The binder, a nanobody, covered a surface of a phage-related protein from Xanthomonadaceae made up of a strand bearing two glutamates and a phenylalanine, together with neighbouring loops of charged, polar and nonpolar residues.

Target sequence: MSEILLFTVEEIFKLSGRPGPVLVPGILNKPSLPSIRIGTPIFIVTPSGDRIDTQIAGVEMINYGRMPLPDSPSAPIGLPSSLSKDQIPIGSKVYLTSTGGDRAGA

Starting binder sequence: EVQLVESGGGLVQPGGSLTLSCAASGSSISKYIMAWYRQAPGKKRELVAGILSDGFAGDMDSVKGRFTISRDNAKNSVYLQMNSLRAEDTAVYYCAARDMFQFRRKYWGQGTLVTVSS

Every structure and effect reported here came from computational prediction, not from measurement. Residues are numbered sequentially along each chain, without an antibody numbering scheme. Each step was made from, and compared with, the best design up to that point, called the template.

## Step 1: D54H

According to the prediction, D54H made the binder no better or worse at holding the target, and the change was not kept. In CDR2, Asp54 had formed a salt bridge with target Arg18 while lying near the like charge of target Glu60. His54 instead hydrogen-bonded to Glu60 and rested against it. Losing an attraction may have offset relieving a repulsion.

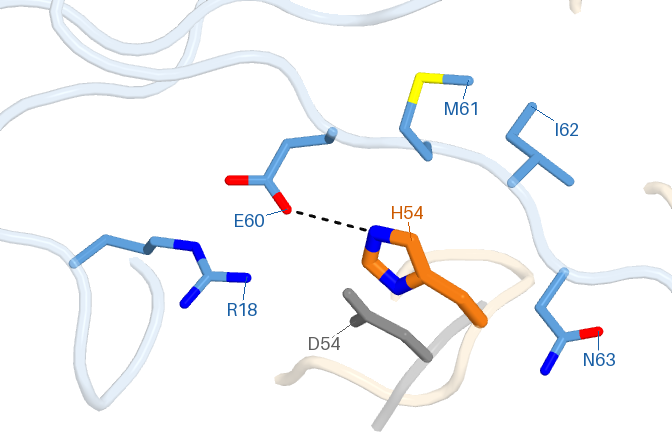
D54H is shown with the old side chain in gray, the new one in orange and target residues, including Arg18 and Glu60, in blue. Each close-up shows one of several predicted models, with close polar atoms joined by dashes; only those that persist from model to model count as bonds in the text.

## Step 2: M100S+K106A

As a variant of the template, M100S+K106A was predicted to be a far weaker binder and was set aside. In CDR3, Met100 had lain against target Pro25, Ile62 and Pro76, and Lys106 had formed a salt bridge with target Glu11. The variant could not be placed reliably. Serine probably covered the nonpolar patch poorly, although the two changes were not separated.

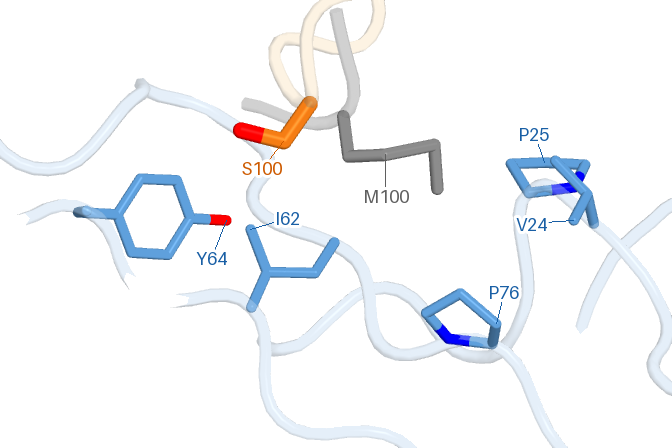
M100S is shown with target Pro25, Ile62, Tyr64 and Pro76.

## Step 3: K31R+A57R

Carrying K31R+A57R, the binder was expected to attach less firmly, so the template stood. Lys31 in CDR1 had only grazed target Ile62 and Asn63, whereas Ala57 in CDR2 had hydrogen-bonded through its backbone to target Ser16. A bulky arginine might have disturbed that close approach, but the modelled complex was uncertain and either change could have been responsible.

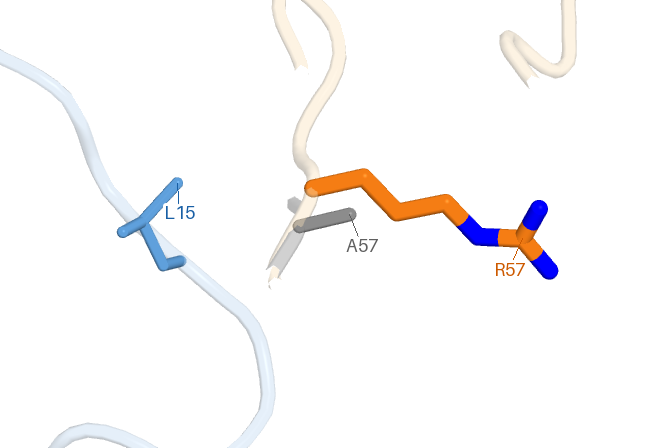
A57R is shown beside target Leu15.

## Step 4: I33N+G58F

Given I33N+G58F, predicted binding dropped sharply, and neither change was retained. Ile33 in CDR1 had rested on target Phe13, and Gly58 in CDR2 had skimmed target Lys14, Leu15 and Ser16. No dependable arrangement emerged for the variant. A polar amide against the aromatic ring, a large ring in place of glycine, or both could have caused the loss.

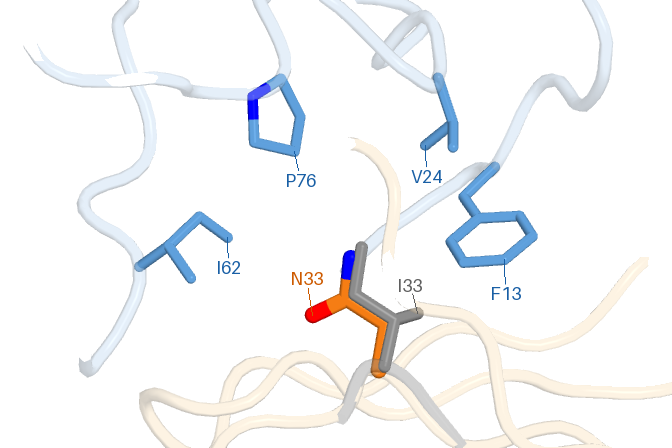
I33N, laid onto the template's pose, is shown with target Phe13, Val24, Ile62 and Pro76.

## Step 5: G58K

With G58K, the modelled binder gripped the target far worse, and the template was unchanged. Glycine had let CDR2 pass close to target Lys14, Leu15 and Ser16. The variant's contacts could not be assigned, but a long side chain probably crowded this loop, perhaps with added repulsion from Lys14.

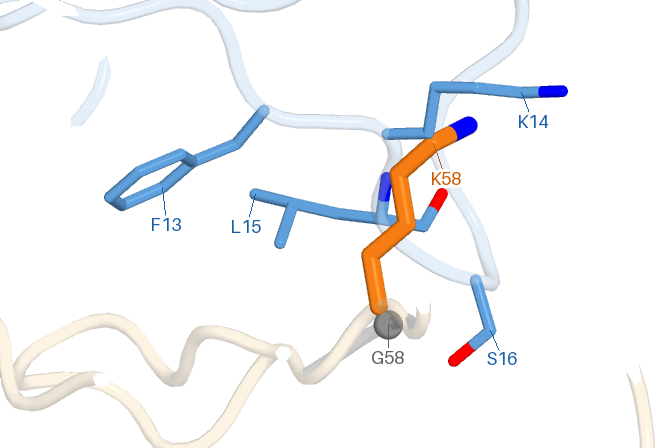
G58K, laid onto the template's pose, is shown with target Phe13 through Ser16.

## Step 6: D59Y+M100W

The prediction indicated that D59Y+M100W made the binder much worse at holding the target, and the pair was discarded. Asp59 in CDR2 had made only marginal contact with target Lys14, while Met100 had nestled among target Pro25, Ile62 and Pro76. Rigid tryptophan may not have fitted where flexible methionine did, but there was no trustworthy structure, and an effect of Tyr59 could not be excluded.

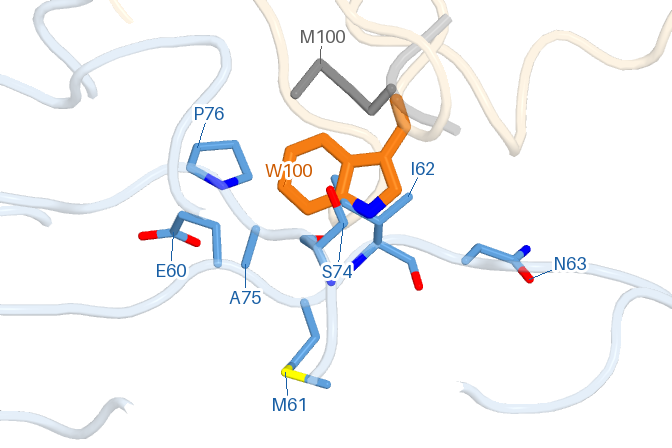
M100W, laid onto the template's pose, is shown with target Ile62, Ser74 and Pro76.

## Step 7: R98H

The R98H variant was computed to be about as effective a binder as the template, which stayed in place. Arg98 in CDR3 had formed salt bridges with target Glu10 and Glu11 and leaned on target Val24. His98 only brushed target Phe13 and Val24, and binder Lys106 also lost its bridge to Glu11. The contacts did not explain why these losses cost so little.

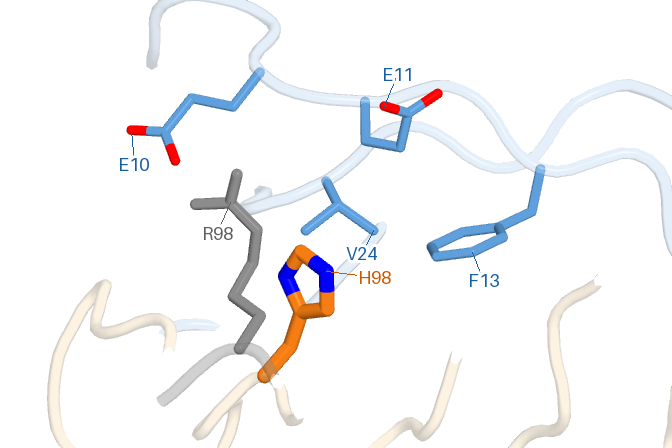
R98H is shown with target Glu10, Glu11, Phe13 and Val24.

## Step 8: I33Q

Carrying I33Q, the binder was predicted to attach far less firmly, and the change was rejected. Ile33 had offered a branched hydrocarbon surface to target Phe13, and the glutamine variant had no reliable placement. Consistent with step 4, this single change suggested that a polar amide was a poor partner for the ring.

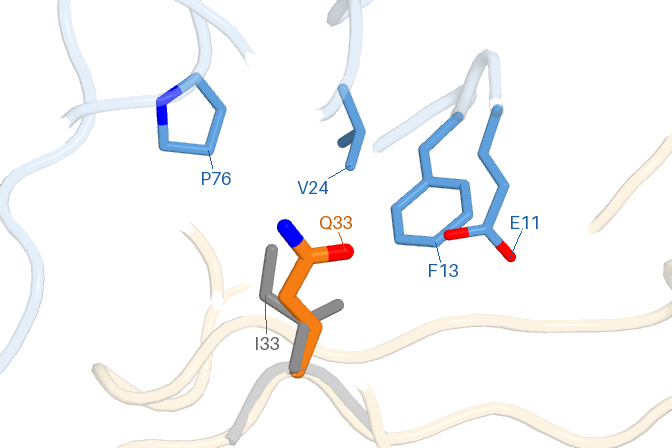
I33Q, laid onto the template's pose, is shown with target Glu11, Phe13, Val24 and Pro76.

## Step 9: F101G+R104A

Given F101G+R104A, predicted binding rose, and this variant became the template. In CDR3, Phe101 had lain against target Tyr64 and Met67, and Arg104 against target Leu28. Afterwards, Gly101 lightly touched target Pro70 and Ser72, while Ala104 sat on target Pro25. Removing bulk may have let the loop settle more comfortably, though neither change could be credited alone.

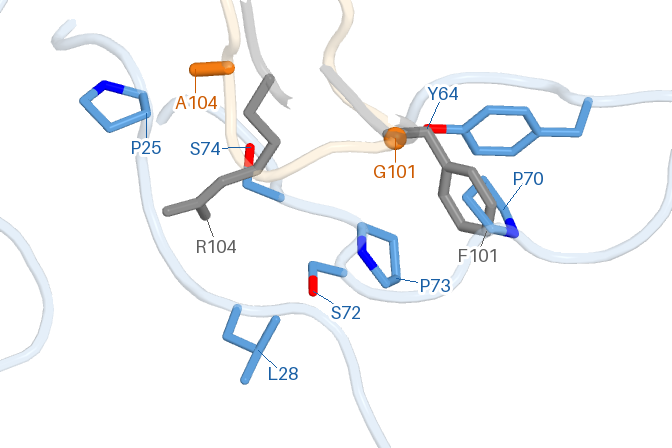
F101G+R104A is shown with target Pro25, Leu28, Tyr64, Pro70 and Ser72.

## Step 10: D54G+K106S

With D54G+K106S, the binder's predicted grip was far worse, and the pair was not carried forward. The changes removed the side chains that had formed salt bridges with target Arg18 and Glu11, and the resulting complex was poorly defined. Each bridge had been lost harmlessly before, in steps 1 and 7, so their joint loss or extra flexibility from Gly54 seemed a likelier cause than either bridge alone.

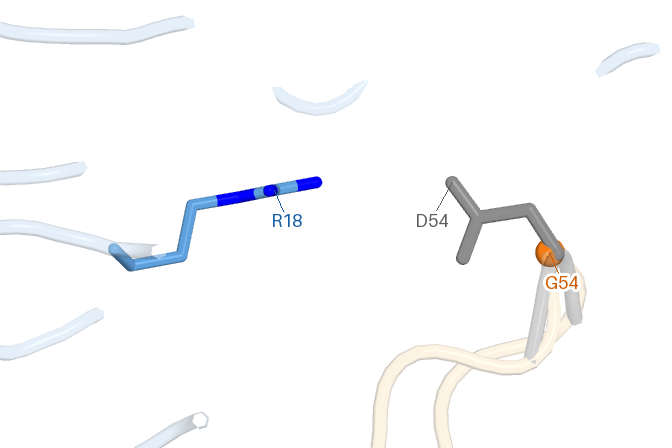
D54G, laid onto the template's pose, is shown with target Arg18.

## Step 11: F103G

According to the prediction, F103G made the binder better at holding the target, and it entered the template. Phe103 in CDR3 had made no persistent target contact, whereas Gly103 grazed target Leu28 and Ser72. Such light contacts hardly explained the gain, but glycine may have allowed a more suitable loop conformation.

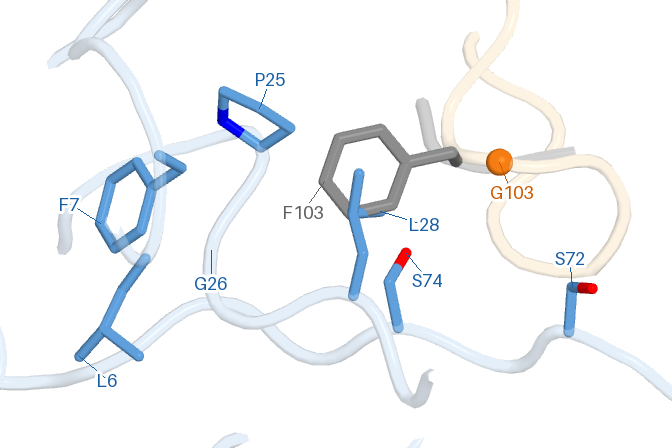
F103G is shown with target Pro25, Leu28, Ser72 and Ser74.

## Step 12: G101N

As a variant of the template, G101N was a weaker binder in the prediction, so glycine stayed. Gly101 had skimmed target Tyr64, Pro70, Ser72 and Pro73. Asn101 pressed against Tyr64, and binder Ile33 and Met100 gained contacts with target Ile62 and Ala75, respectively. However, Met100 lost its backbone hydrogen bond to target Ser74, and binder Arg98 no longer packed against target Glu10. Backbone fit apparently mattered more than the added packing.

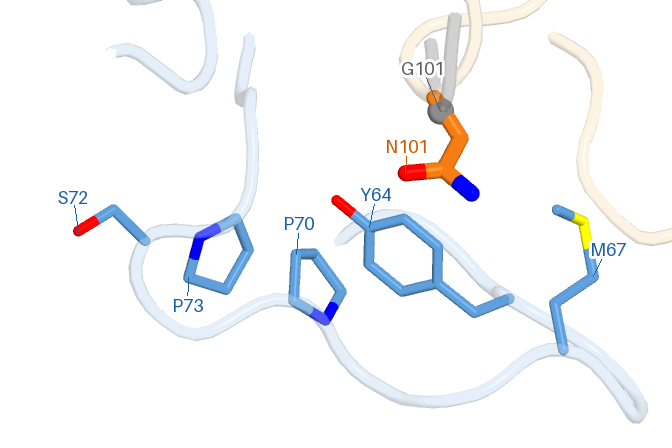
G101N is shown with target Tyr64, Met67, Pro70, Ser72 and Pro73.

## Step 13: F56Y

Carrying F56Y, the binder was expected to attach with about equal firmness, and the template was retained. Phe56 in CDR2 had leaned on target Arg18, and Tyr56 extended this contact to target Leu15, Ser16 and Gly17. The broader footprint of a similar aromatic ring brought no evident benefit.

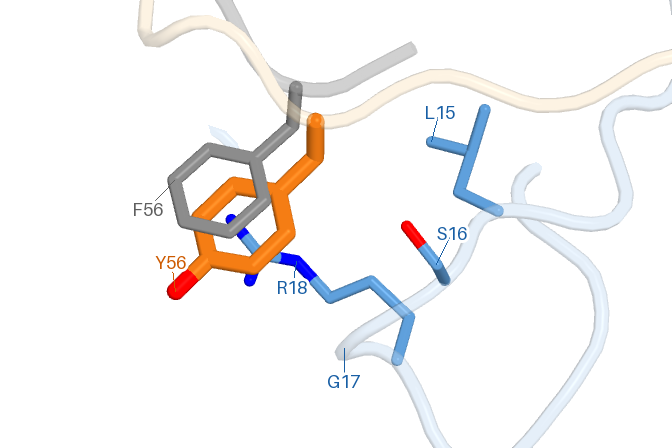
F56Y is shown with target Leu15 through Arg18.

## Step 14: G58W+M100S

Given G58W+M100S, computed binding fell steeply, and both changes were dropped. Gly58 had lain just against target Lys14 and Leu15, while Met100 had contacted target Pro25, Ile62, Ser74 and Pro76. The variant's position was uncertain. Crowding in CDR2 and lost nonpolar contact in CDR3 were both plausible causes.

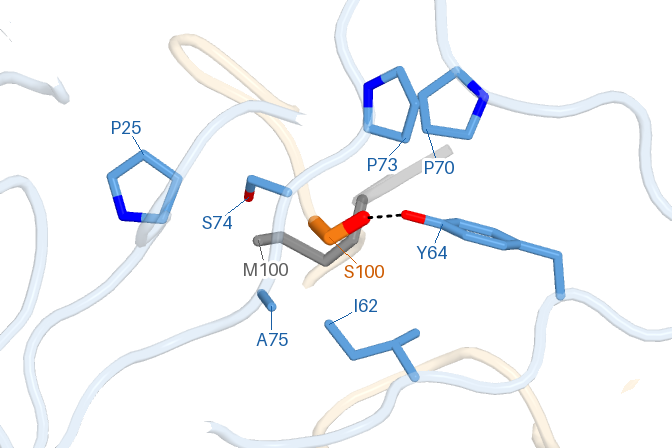
M100S is shown with target Pro25, Ile62, Tyr64 and Ser74.

## Step 15: G50K

With G50K, the binder was predicted to grip the target far worse, and the template kept its glycine. Gly50 in CDR2 had lightly touched target Phe13 and Leu15. Although no credible complex was obtained, a long, charged side chain probably suited neither the tight space nor these nonpolar neighbours.

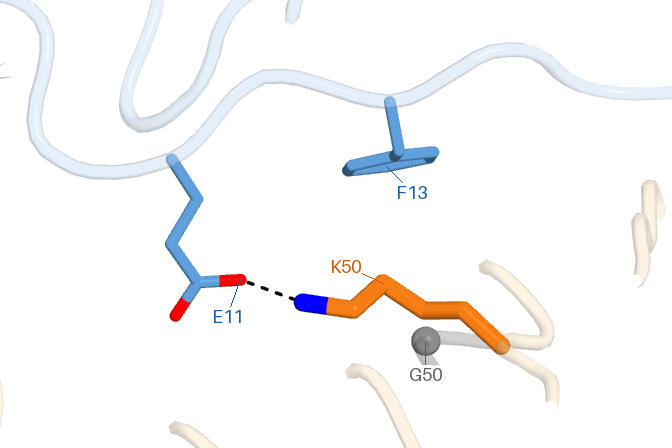
G50K is shown with target Glu11 and Phe13.

## Step 16: F56M

In the prediction, F56M made the binder better at holding the target, and the change was adopted. Whereas Phe56 had packed only against target Arg18, Met56 also reached target Leu15 and Gly17. Binder Ala35 gained contact with target Phe13, and binder Ala57 gained a backbone hydrogen bond to target Ser16. Because tyrosine had also widened the contact without benefit, methionine's flexibility may have helped by letting other residues seat better.

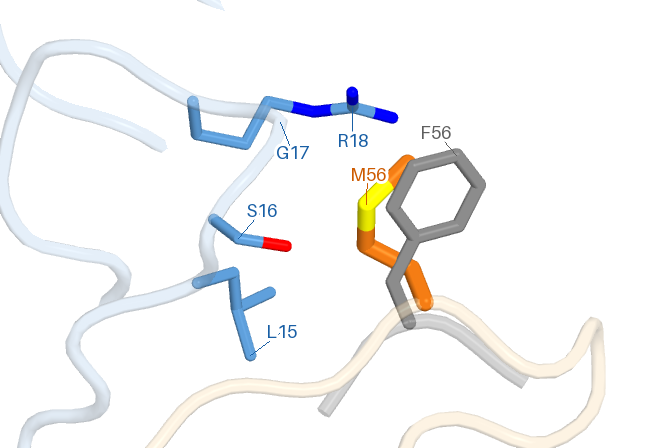
F56M is shown with target Leu15 through Arg18.

## Step 17: Q102H+K106Q

The Q102H+K106Q variant was predicted to be a stronger binder and replaced the template. In CDR3, Gln102 had brushed target Asp71 and Ser72, and His102 added a light touch on target Pro70. Gln106 gave up the salt bridge to target Glu11 and made no lasting contact. Binder Arg98 also lost its bridge and packing with Glu11, which binder Leu47 now contacted, and binder Leu52 no longer rested on target Phe13. These contacts did not readily explain the gain, and neither change was tested alone.

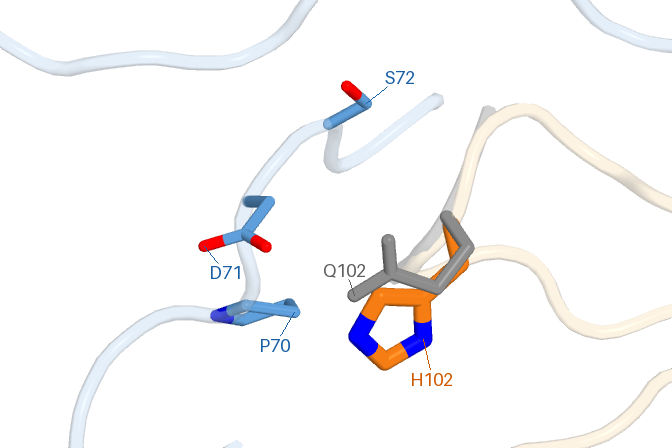
Q102H is shown with target Pro70, Asp71 and Ser72.

## Step 18: G58I

Carrying G58I, the binder was expected to attach much less firmly, and the template stood. Gly58 had again lain close to target Lys14, Leu15 and Ser16, and the variant could not be positioned with confidence. Because isoleucine is uncharged, the result pointed to bulk as the main difficulty at this site.

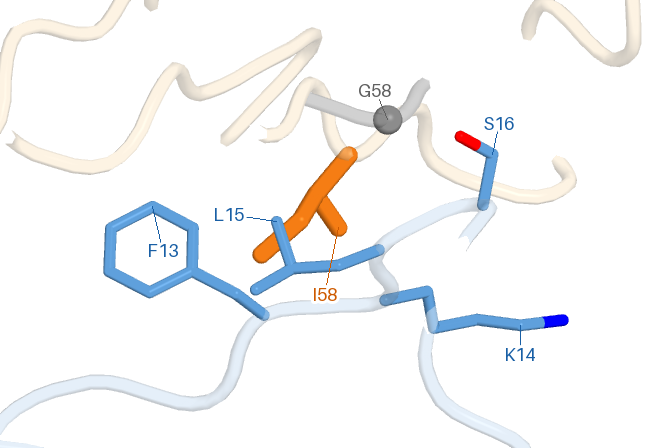
G58I, laid onto the template's pose, is shown with target Phe13 through Ser16.

## Step 19: G58N

Given G58N, predicted binding dropped, and the change was not kept. Where glycine had only skimmed the loop, Asn58 hydrogen-bonded to the backbone of target Lys14 and pressed against Lys14 and Leu15. However, binder Ala57 lost its hydrogen bonds to target Ser16, and binder Met60 lost contact with Lys14. Even a side chain that found partners seemed to displace the adjacent backbone pairing.

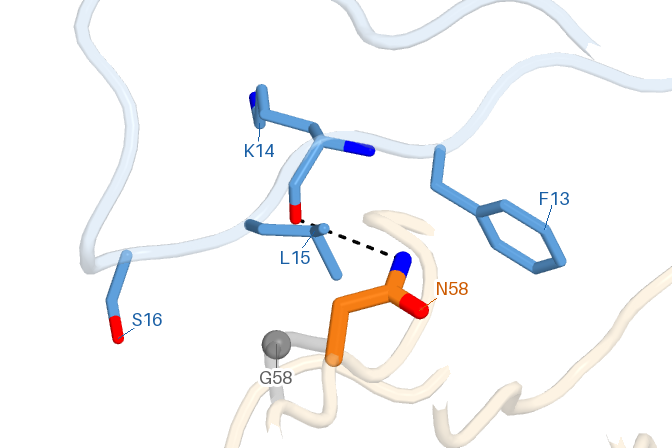
G58N is shown with target Phe13 through Ser16.

## The final design and the target's preferences

The best design was the template from step 17, which carried F56M+F101G+Q102H+F103G+R104A+K106Q and was predicted to bind far better than the starting design.

Final binder sequence: EVQLVESGGGLVQPGGSLTLSCAASGSSISKYIMAWYRQAPGKKRELVAGILSDGMAGDMDSVKGRFTISRDNAKNSVYLQMNSLRAEDTAVYYCAARDMGHGARQYWGQGTLVTVSS

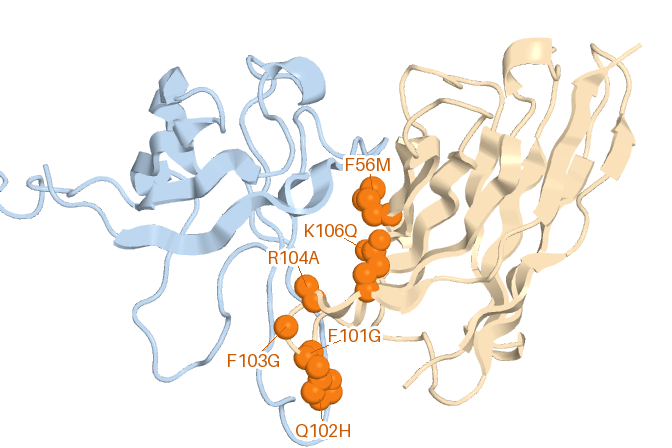
The whole final complex is shown with the target in pale blue, the binder in pale orange and the side chains that differ from the start as orange spheres.

The predictions favored a nonpolar surface around target Phe13, supplied by binder Ile33, Ala35, Leu47 and Met60, and disfavored an amide at position 33 or lysine in place of Gly50. They also favored keeping binder Met100 against target Pro25, Ile62 and Pro76, although it was only ever replaced alongside another change. Binder Tyr37 hydrogen-bonded to target Glu11 and binder Asp61 formed a salt bridge with target Lys14, but neither was varied. The salt bridges from binder positions 54, 98 and 106 could each be lost in at least one variant without predicted harm.

Along the target's loops, the predictions favored close backbone contact. In CDR2, this meant flexible methionine at position 56, Ala57 paired with target Ser16, and glycine at position 58, where every variant with a side chain fared worse. In CDR3, it meant small residues, with Gly101 and Gly103 hydrogen-bonding to the backbone of target Ser72 in the final model and Ala104 resting on target Pro25. Overall, the predictions favored preserving the nonpolar anchors and avoiding side chains that gained contacts at the expense of backbone hydrogen bonds.